# Binding a Streptomyces antitoxin

The binder covers an exposed β-strand and the neighboring helices of its target, a prevent-host-death family antitoxin from a Streptomyces type II toxin-antitoxin system.

Target sequence: MTAPKPEAQERIADARNALADVINRARYTDETTVLTHRKKRVAAVVSIEFYERALAALDEQRSPVGSRIQPDVAKD

The starting design is an 86-residue minibinder: GNDYVAIILSFPLDDDDDDDEYVRIAVVVYDDGGGGPVSTVGMRLPRSMPPEKAREIKKKAAEFKKSPSVEAALDFLEAIYSIINQ

Predicted structure:
């Protein structure tokens, strides 16, 4: 029972070279990989479950309907 | 079976970091070893975005959706970053 909090930061190029590891960390251990470009954090690769929990948590903390990403979720 | 990876991109369009001046893109990549990858792209582009940049981003999103993968999502992110910072 560890939810290690490694904020693994990788350049996009490095993540591309180790893409299986990035994907597997997100899928199987719920680990986030923060992607950088020109030393700026530009994205994060997360599990879909983490993403959905984050959206739900933001909605529960409600301030006025705040900025949210609204993906087209395939419900099929 | 059904495995998902979400990639979340959010950064200011310019120096306007008000709550409605961010580009926010969520890319969900679904990697099903049997059926091949599928994806969903949700975008929230601010109304102040120059129309030519918005058009370019939407074109890149359409290109990504034709052949989705996590690797293609990285290409998409790099392209978006470049468009926004032109």
């Amino acid at each position: 029972m560890t939810a290690p909090k490694p904020e693994a930061q990788e350049r996009i190029a490095d993540a591309r070279n180790a893409l299986a590891d990035v994907i597997n960390r997100a899928r199987y251990t719920d680990e986030t990989t923060v992607l950088t470009h020109r030393k700026k954090r530009v994205a994060a690769v997360v599990s879909i479950e983490f993403y959905e929990r984050a959206l739900a948590a933001l909605d529960e903390q409600r301030s006025p309907v705040g900025s949210r990403i609204q993906p087209d979720v395939a419900k099929d | 079976g059904n495995d998902y990876v979400a990639i979340i991109l959010s950064f200011p369009l310019d120096d306007d970091d008000d709550d409605d001046e961010y580009v926010r893109i969520a890319v969900v990549v679904y990697d099903d070893g049997g059926g091949g990858p599928v994806s969903t792209v949700g975008m929230r582009l601010p109304r102040s975005m120059p129309p030519e940049k918005a058009r370019e981003i939407k074109k890149k999103a359409a290109e990504f959706k034709k052949s989705p993968s996590v690797e293609a999502a990285l290409d998409f992110l790099e392209a978006i970053y470049s468009i926004i910072n032109q």

The binder's first strand pairs with the target's backbone at Ala44 and Val46, while its second helix lies against target Ile12, Arg16, Leu19 and Ile23. All structures and outcomes here are computed, so read each binding effect as a prediction. Mutations are always in the binder, and each variant is built from and compared with the best design so far.

## Variant 1

Binder Val70 rests against target Leu19 and Ile23, while binder Leu74 touches target Arg16 and binder Asp75 pairs with its charge. Is predicted binding better with Val70Gly, Leu74Met and Asp75Glu?

Result: No, worse. The binder cannot be placed reliably. Glycine may cost both packing and helix stability, though any of the mutations could contribute.

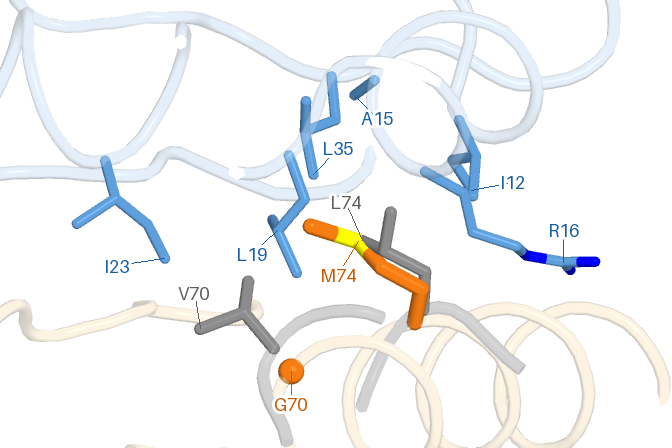
Leu74Met and Val70Gly near target Arg16, Leu19 and Ile23, with old side chains gray, new ones orange and target residues blue. Throughout, dashed lines are the polar contacts of just the one model drawn; the text counts only contacts that most of the models share.

## Variant 2

Binder Arg44 grazes target Ser67, and binder Leu74 and Leu77 meet target Arg16 and Ala43, respectively. Suppose someone swaps in Arg44Asp, Leu74Glu and Leu77Ile. Would that be a predicted upgrade?

Result: No, a large downgrade. No dependable pose emerges, perhaps because glutamate puts a charge where nonpolar packing is needed.

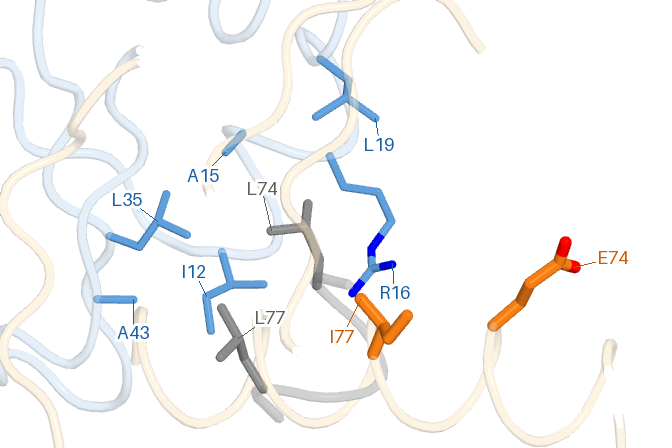
Leu74Glu and Leu77Ile, overlaid on the earlier pose, near target Ile12, Arg16 and Ala43.

## Variant 3

Binder Tyr4 contacts target Ile48, and binder Ala26 contacts target Tyr51 and Ile69. Binder Glu71 brushes target Arg16 and Leu19, while binder Glu56 has no lasting contact. Can Tyr4Gly, Ala26Pro, Glu56Lys and Glu71Ala be regarded as beneficial for modeled engagement?

Result: Yes, they are beneficial, and all carry forward. Gly4 only skims the target, Pro26 keeps target Tyr51, and Ala71 grazes target Leu19. Binder Tyr30 now meets target Ile48, so removing one tyrosine may make room for another, although no mutation is isolated.

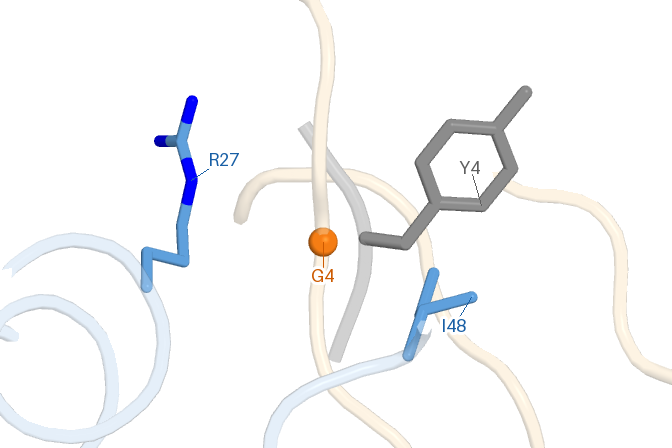
Tyr4Gly beside target Arg27 and Ile48.

## Variant 4

Binder Ala6 and Ile8 pair with the target strand and touch its Tyr51; binder Pro12 grazes target Lys40. Is Ala6Ser with Ile8Glu and Pro12Arg a gain, a loss or neutral for predicted binding?

Result: Loss. The backbone hydrogen bonds survive, but Glu8 loses target Tyr51, Arg12 finds no steady partner, and binder Val5 leaves target Ile23. Position 8 probably needs a nonpolar side chain against that aromatic ring.

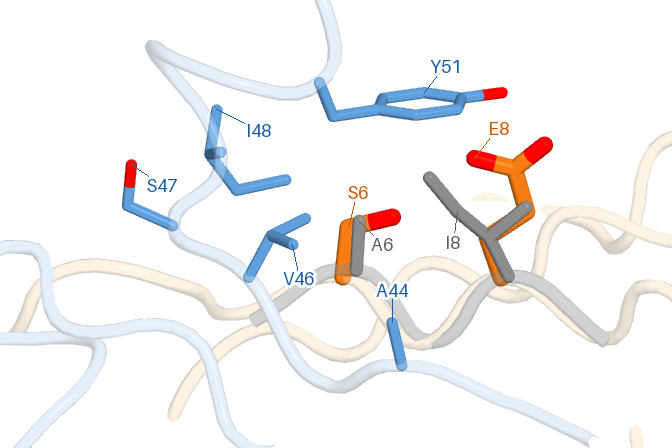
Ala6Ser and Ile8Glu beside target Ala44, Val46 and Tyr51.

## Variant 5

Binder Ala6 meets target Val46 and Tyr51; binder Leu74, Leu77 and Glu78 together cover target Ile12, Arg16, Val42 and Ala43. Could you tell me whether Ala6Asn, Leu74Pro, Leu77Ala and Glu78Tyr improve predicted affinity?

Result: No, it drops sharply. The pose becomes uncertain. Proline likely distorts the helix, while alanine offers less packing and tyrosine cannot keep the salt bridge to target Arg16.

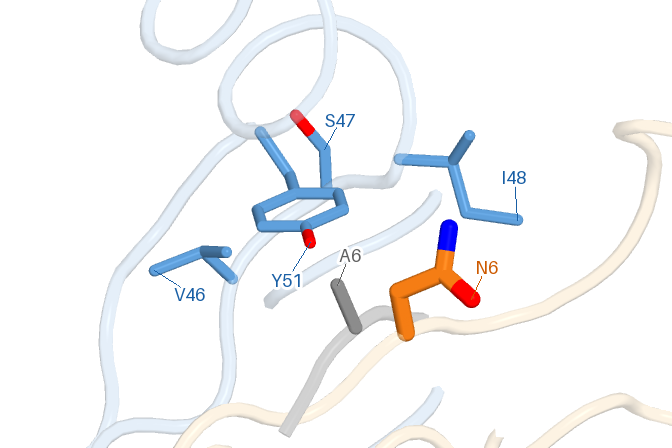
Ala6Asn, overlaid on the earlier pose, near target Val46 and Tyr51.

## Variant 6

Binder Asp3 grazes target Arg27, and binder Asp32 has no regular partner. Binder Val28 contacts target Ile48 and Tyr51; binder Leu77 contacts target Ile12, Val42 and Ala43. Is modeled binding better with Asp3Tyr, Val28Asp, Asp32Tyr and Leu77Tyr?

Result: No, about the same, so none is kept. Tyr3, Asp28 and Tyr77 hydrogen-bond to target Arg27, Tyr51 and His37, respectively. Lost packing, including binder Phe11 against target Val42, may offset these additions.

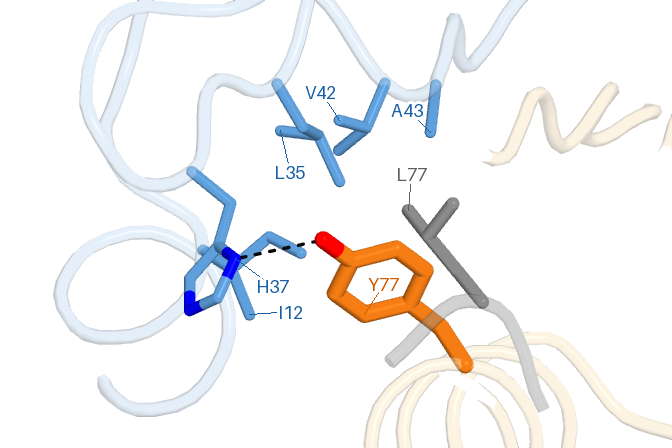
Leu77Tyr among target Ile12, His37 and Val42.

## Variant 7

Binder Leu9, in the first strand, lightly touches target Val42 and Ala43. Would swapping in Leu9Ile be a predicted upgrade?

Result: Yes, an upgrade, and it carries forward. The contacts do not explain it: Ile9 touches the same residues just as lightly, and binder Ile7 loses target Val45. Isoleucine's β-branched shape favors strands and may steady this one.

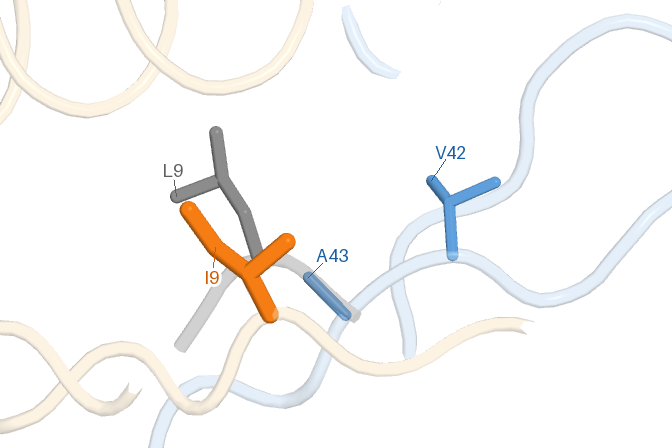
Leu9Ile beside target Val42 and Ala43.

## Variant 8

Binder Glu78 touches target Ile12 and forms a salt bridge with target Arg16. Binder Asp3 skims target Arg27, binder Ala71 skims target Arg16 and Leu19, and binder Ser39 lacks steady contact. Are Asp3Met, Ser39Val, Ala71Ile and Glu78Tyr beneficial for predicted engagement?

Result: No, they are detrimental. Met3 and Ile71 settle against target Arg27 and Leu19, and Tyr78 adds target His37 and a hydrogen bond to target Ala13's backbone. These apparently fail to repay the lost salt bridge.

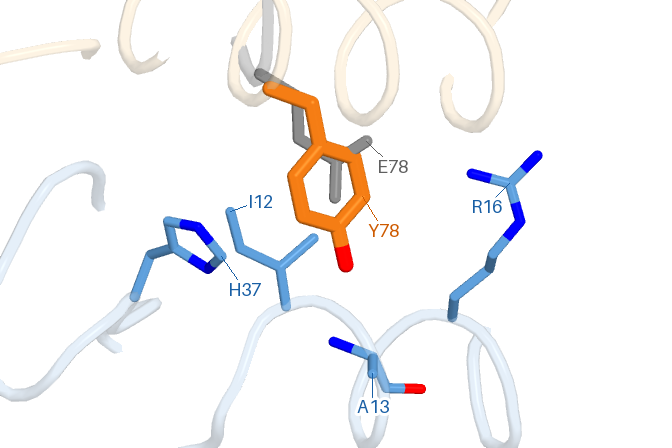
Glu78Tyr near target Ile12, Ala13, Arg16 and His37.

## Variant 9

Binder Ile8 pairs with target Ala44 and touches target Tyr51; binder Tyr22, Val38 and Lys58 make no lasting contact. How would you label Ile8Leu, Tyr22Gln, Val38Ser and Lys58Arg for computed binding: gain, loss or neutral?

Result: Neutral, and the set is not kept. Leu8 adds packing against target Val46, which either matters little or is offset by the mutations outside the interface.

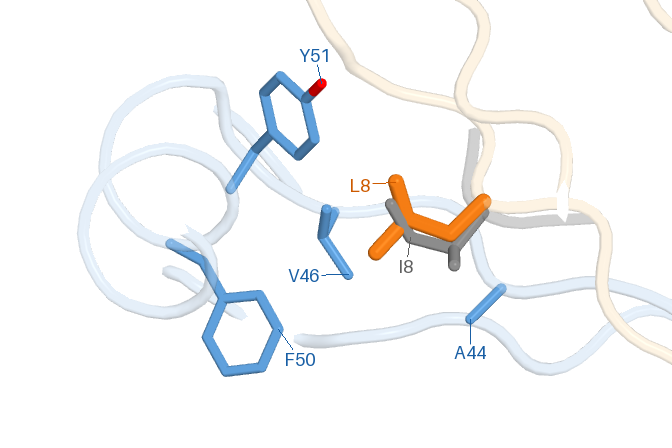
Ile8Leu among target Ala44, Val46, Phe50 and Tyr51.

## Variant 10

Binder Ile8 still meets target Ala44 and Tyr51, while binder Asp17, in a loop, and Ser82, in the second helix, have no steady partners. Do Ile8Leu, Asp17Pro and Ser82Asp improve predicted affinity?

Result: Yes, it improves, and all carry forward. Leu8 again reaches target Val46, and Asp82 grazes target His37. Since Ile8Leu also appears in a neutral variant, its companions probably matter; Pro17 might stiffen its loop.

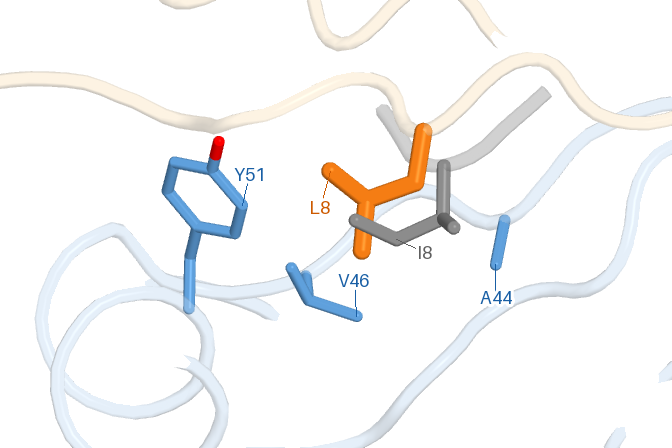
Ile8Leu beside target Ala44, Val46 and Tyr51.

## Variant 11

Binder Asp15 forms a salt bridge with target Lys40, binder Tyr30 meets target Ile48, and binder Leu74 lies against target Ile12 and Arg16. Is predicted binding better with Asp15Glu, Tyr30Met and Leu74Tyr?

Result: No, far worse. There is no trustworthy pose to inspect, but tyrosine may be too bulky for the leucine's place.

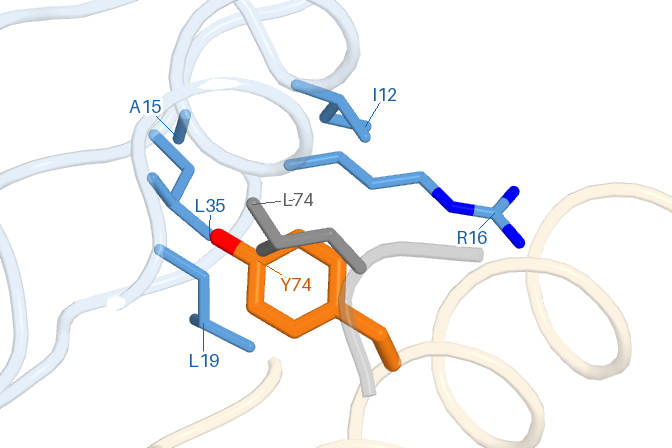
Leu74Tyr near target Ile12, Arg16 and Leu19.

## Variant 12

Binder Gly4 skims target Arg27 and Ile48, binder Ile9 skims target Val42 and Ala43, and binder Phe11 rests on that valine. Suppose we introduce Gly4Met, Ile9Met and Phe11Leu. Is that a predicted upgrade?

Result: No, a large downgrade. Met4 reaches target Ile48, but binder Val28 loses it, Leu11 leaves target Val42, and the salt bridge to target Lys40 disappears. These losses seem to outweigh new bonds from binder Asp82 to target His37 and Arg38.

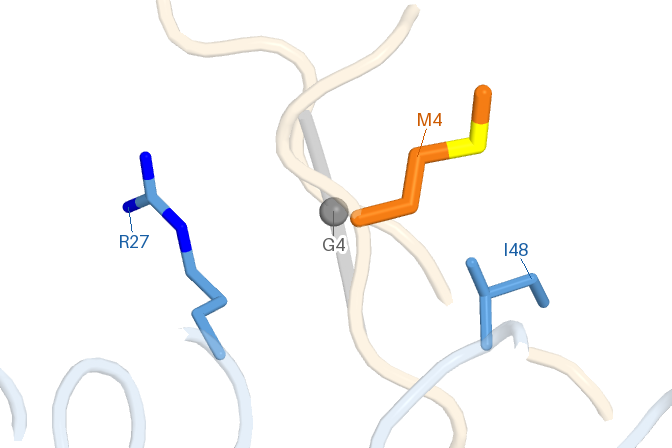
Gly4Met beside target Arg27 and Ile48.

## Variant 13

Binder Gly4 brushes target Arg27 and Ile48, and binder Ser10 pairs with target Val42. Binder Val28 contacts target Ile48 and Tyr51; binder Asp82 grazes target His37. Can Gly4Leu, Ser10Val, Val28Ala and Asp82Glu be considered beneficial for modeled engagement?

Result: No, they are strongly detrimental. Val10 and Glu82 retain the old contacts, while Leu4 gains target Ile48 and Ala28 loses it. Bulk at position 4 may substitute poorly for packing from the second strand.

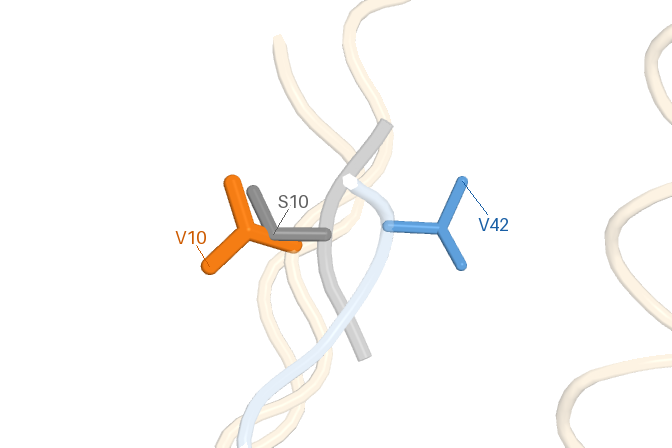
Ser10Val beside target Val42.

## Variant 14

Binder Gly1, Asp3 and Asp82 graze target Glu49, Arg27 and His37, respectively; binder Leu74 contacts target Ile12 and Arg16. Are Gly1Glu, Asp3Asn, Leu74Lys and Asp82Glu a predicted gain, loss or neutral change?

Result: A large loss. The binder's placement is unreliable, plausibly because lysine brings positive charge beside target Arg16.

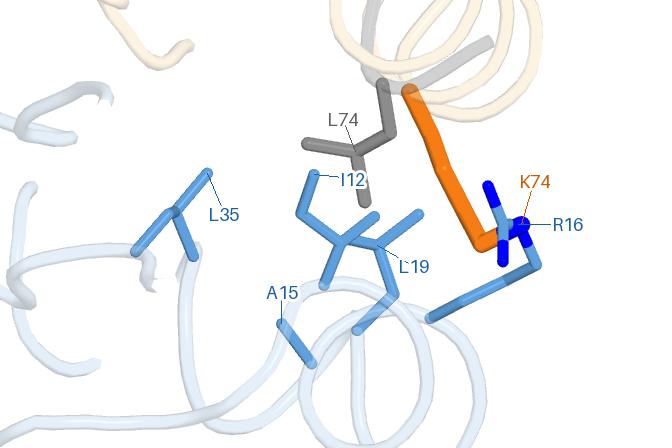
Leu74Lys, overlaid on the earlier pose, near target Ile12, Arg16 and Leu19.

## Variant 15

Binder Asn2 makes a backbone hydrogen bond to target Arg27, binder Val29 skims target Ile48, and binder Leu74 meets target Ile12 and Arg16. Can you tell me whether Asn2Glu, Val29Thr and Leu74Gly improve expected affinity?

Result: No, it drops steeply. No convincing pose remains. Glycine probably leaves a gap and loosens the helix.

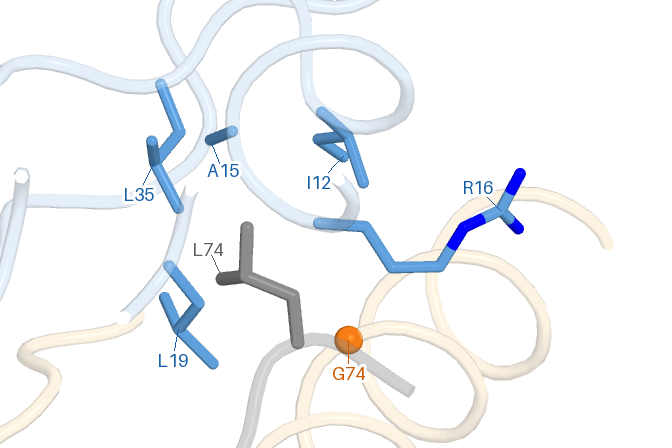
Leu74Gly near target Ile12, Arg16 and Leu19.

## Variant 16

Binder Val29, in the second strand, only brushes target Ile48. Is predicted binding better with Val29Ile?

Result: No, about the same, so valine stays. Ile29 makes the same glancing contact, suggesting that its extra carbon finds little to engage.

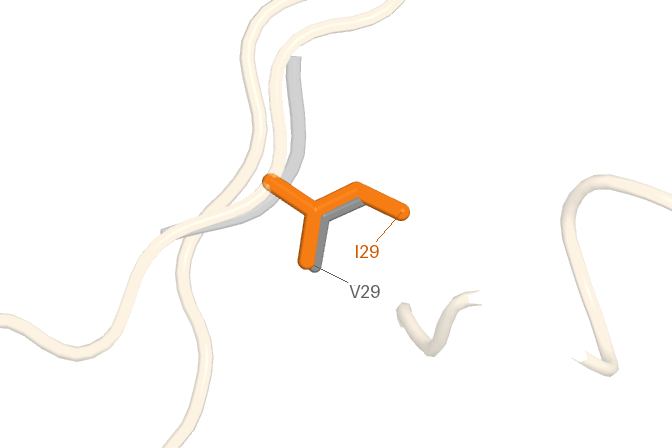
Val29Ile, with no target residue close enough to draw.

## Variant 17

Binder Pro26 contacts target Tyr51, binder Ala71 grazes target Leu19, and binder Leu77 covers target Ile12, Val42 and Ala43. Would Pro26Phe, Ala71Phe and Leu77Tyr be an upgrade for modeled binding?

Result: No, a large downgrade. Phe26 trades target Tyr51 for target Pro71, binder Phe71 meets target Arg16 and Leu19, and Tyr77 hydrogen-bonds to target His37. Binder Val5, Glu78 and Tyr81 each lose some packing, which suggests crowding. Leu77Tyr also occurs in a neutral variant, so the phenylalanines or the combination may be responsible.

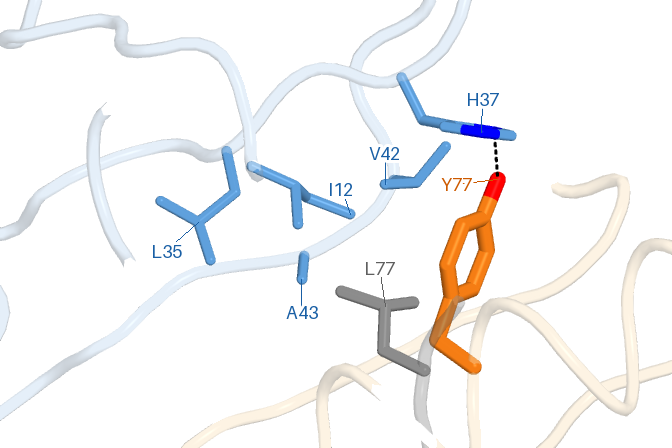
Leu77Tyr among target Ile12, His37 and Val42.

## What this target wants

The best design overall is variant 10, with predicted binding far better than the start. It carries Tyr4Gly, Ile8Leu, Leu9Ile, Asp17Pro, Ala26Pro, Glu56Lys, Glu71Ala and Ser82Asp.

Final sequence: GNDGVAILISFPLDDDPDDDEYVRIPVVVYDDGGGGPVSTVGMRLPRSMPPEKARKIKKKAAEFKKSPSVAAALDFLEAIYDIINQ

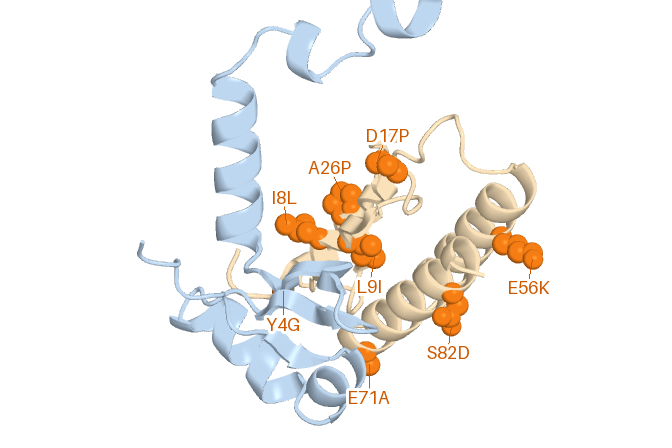
The final complex, with the target pale blue, the binder pale orange and side chains that differ from the start as orange spheres.

The predictions favor a strand whose Ala6, Leu8 and Ser10 pair with the backbone of target Val46, Ala44 and Val42. Nonpolar packing surrounds it: binder Val5 meets target Ile23, binder Phe11 meets target Val42, and binder Leu8, Pro26, Val28 and Tyr30 together cover target Ile48 and Tyr51. Glycine appears to suit binder position 4, and isoleucine at 9 is the only improvement shown by a lone mutation.

On the binder's helix, the predictions favor medium-sized aliphatic side chains, Val70, Leu74 and Leu77, against the patch around target Ile12 and Leu19, with binder Tyr81 on target His37 and Val42. Acidic residues complete the interface: binder Asp75 and Glu78 pair with target Arg16, and binder Asp15 with target Lys40.

Above all, the predictions favor keeping binder Leu74: every variant replacing it lacks a reliable pose, though each also carries other mutations. With the same caution, they argue against negative charge at position 8, bulk at 4, and trading the salt bridge at 78 for an aromatic ring.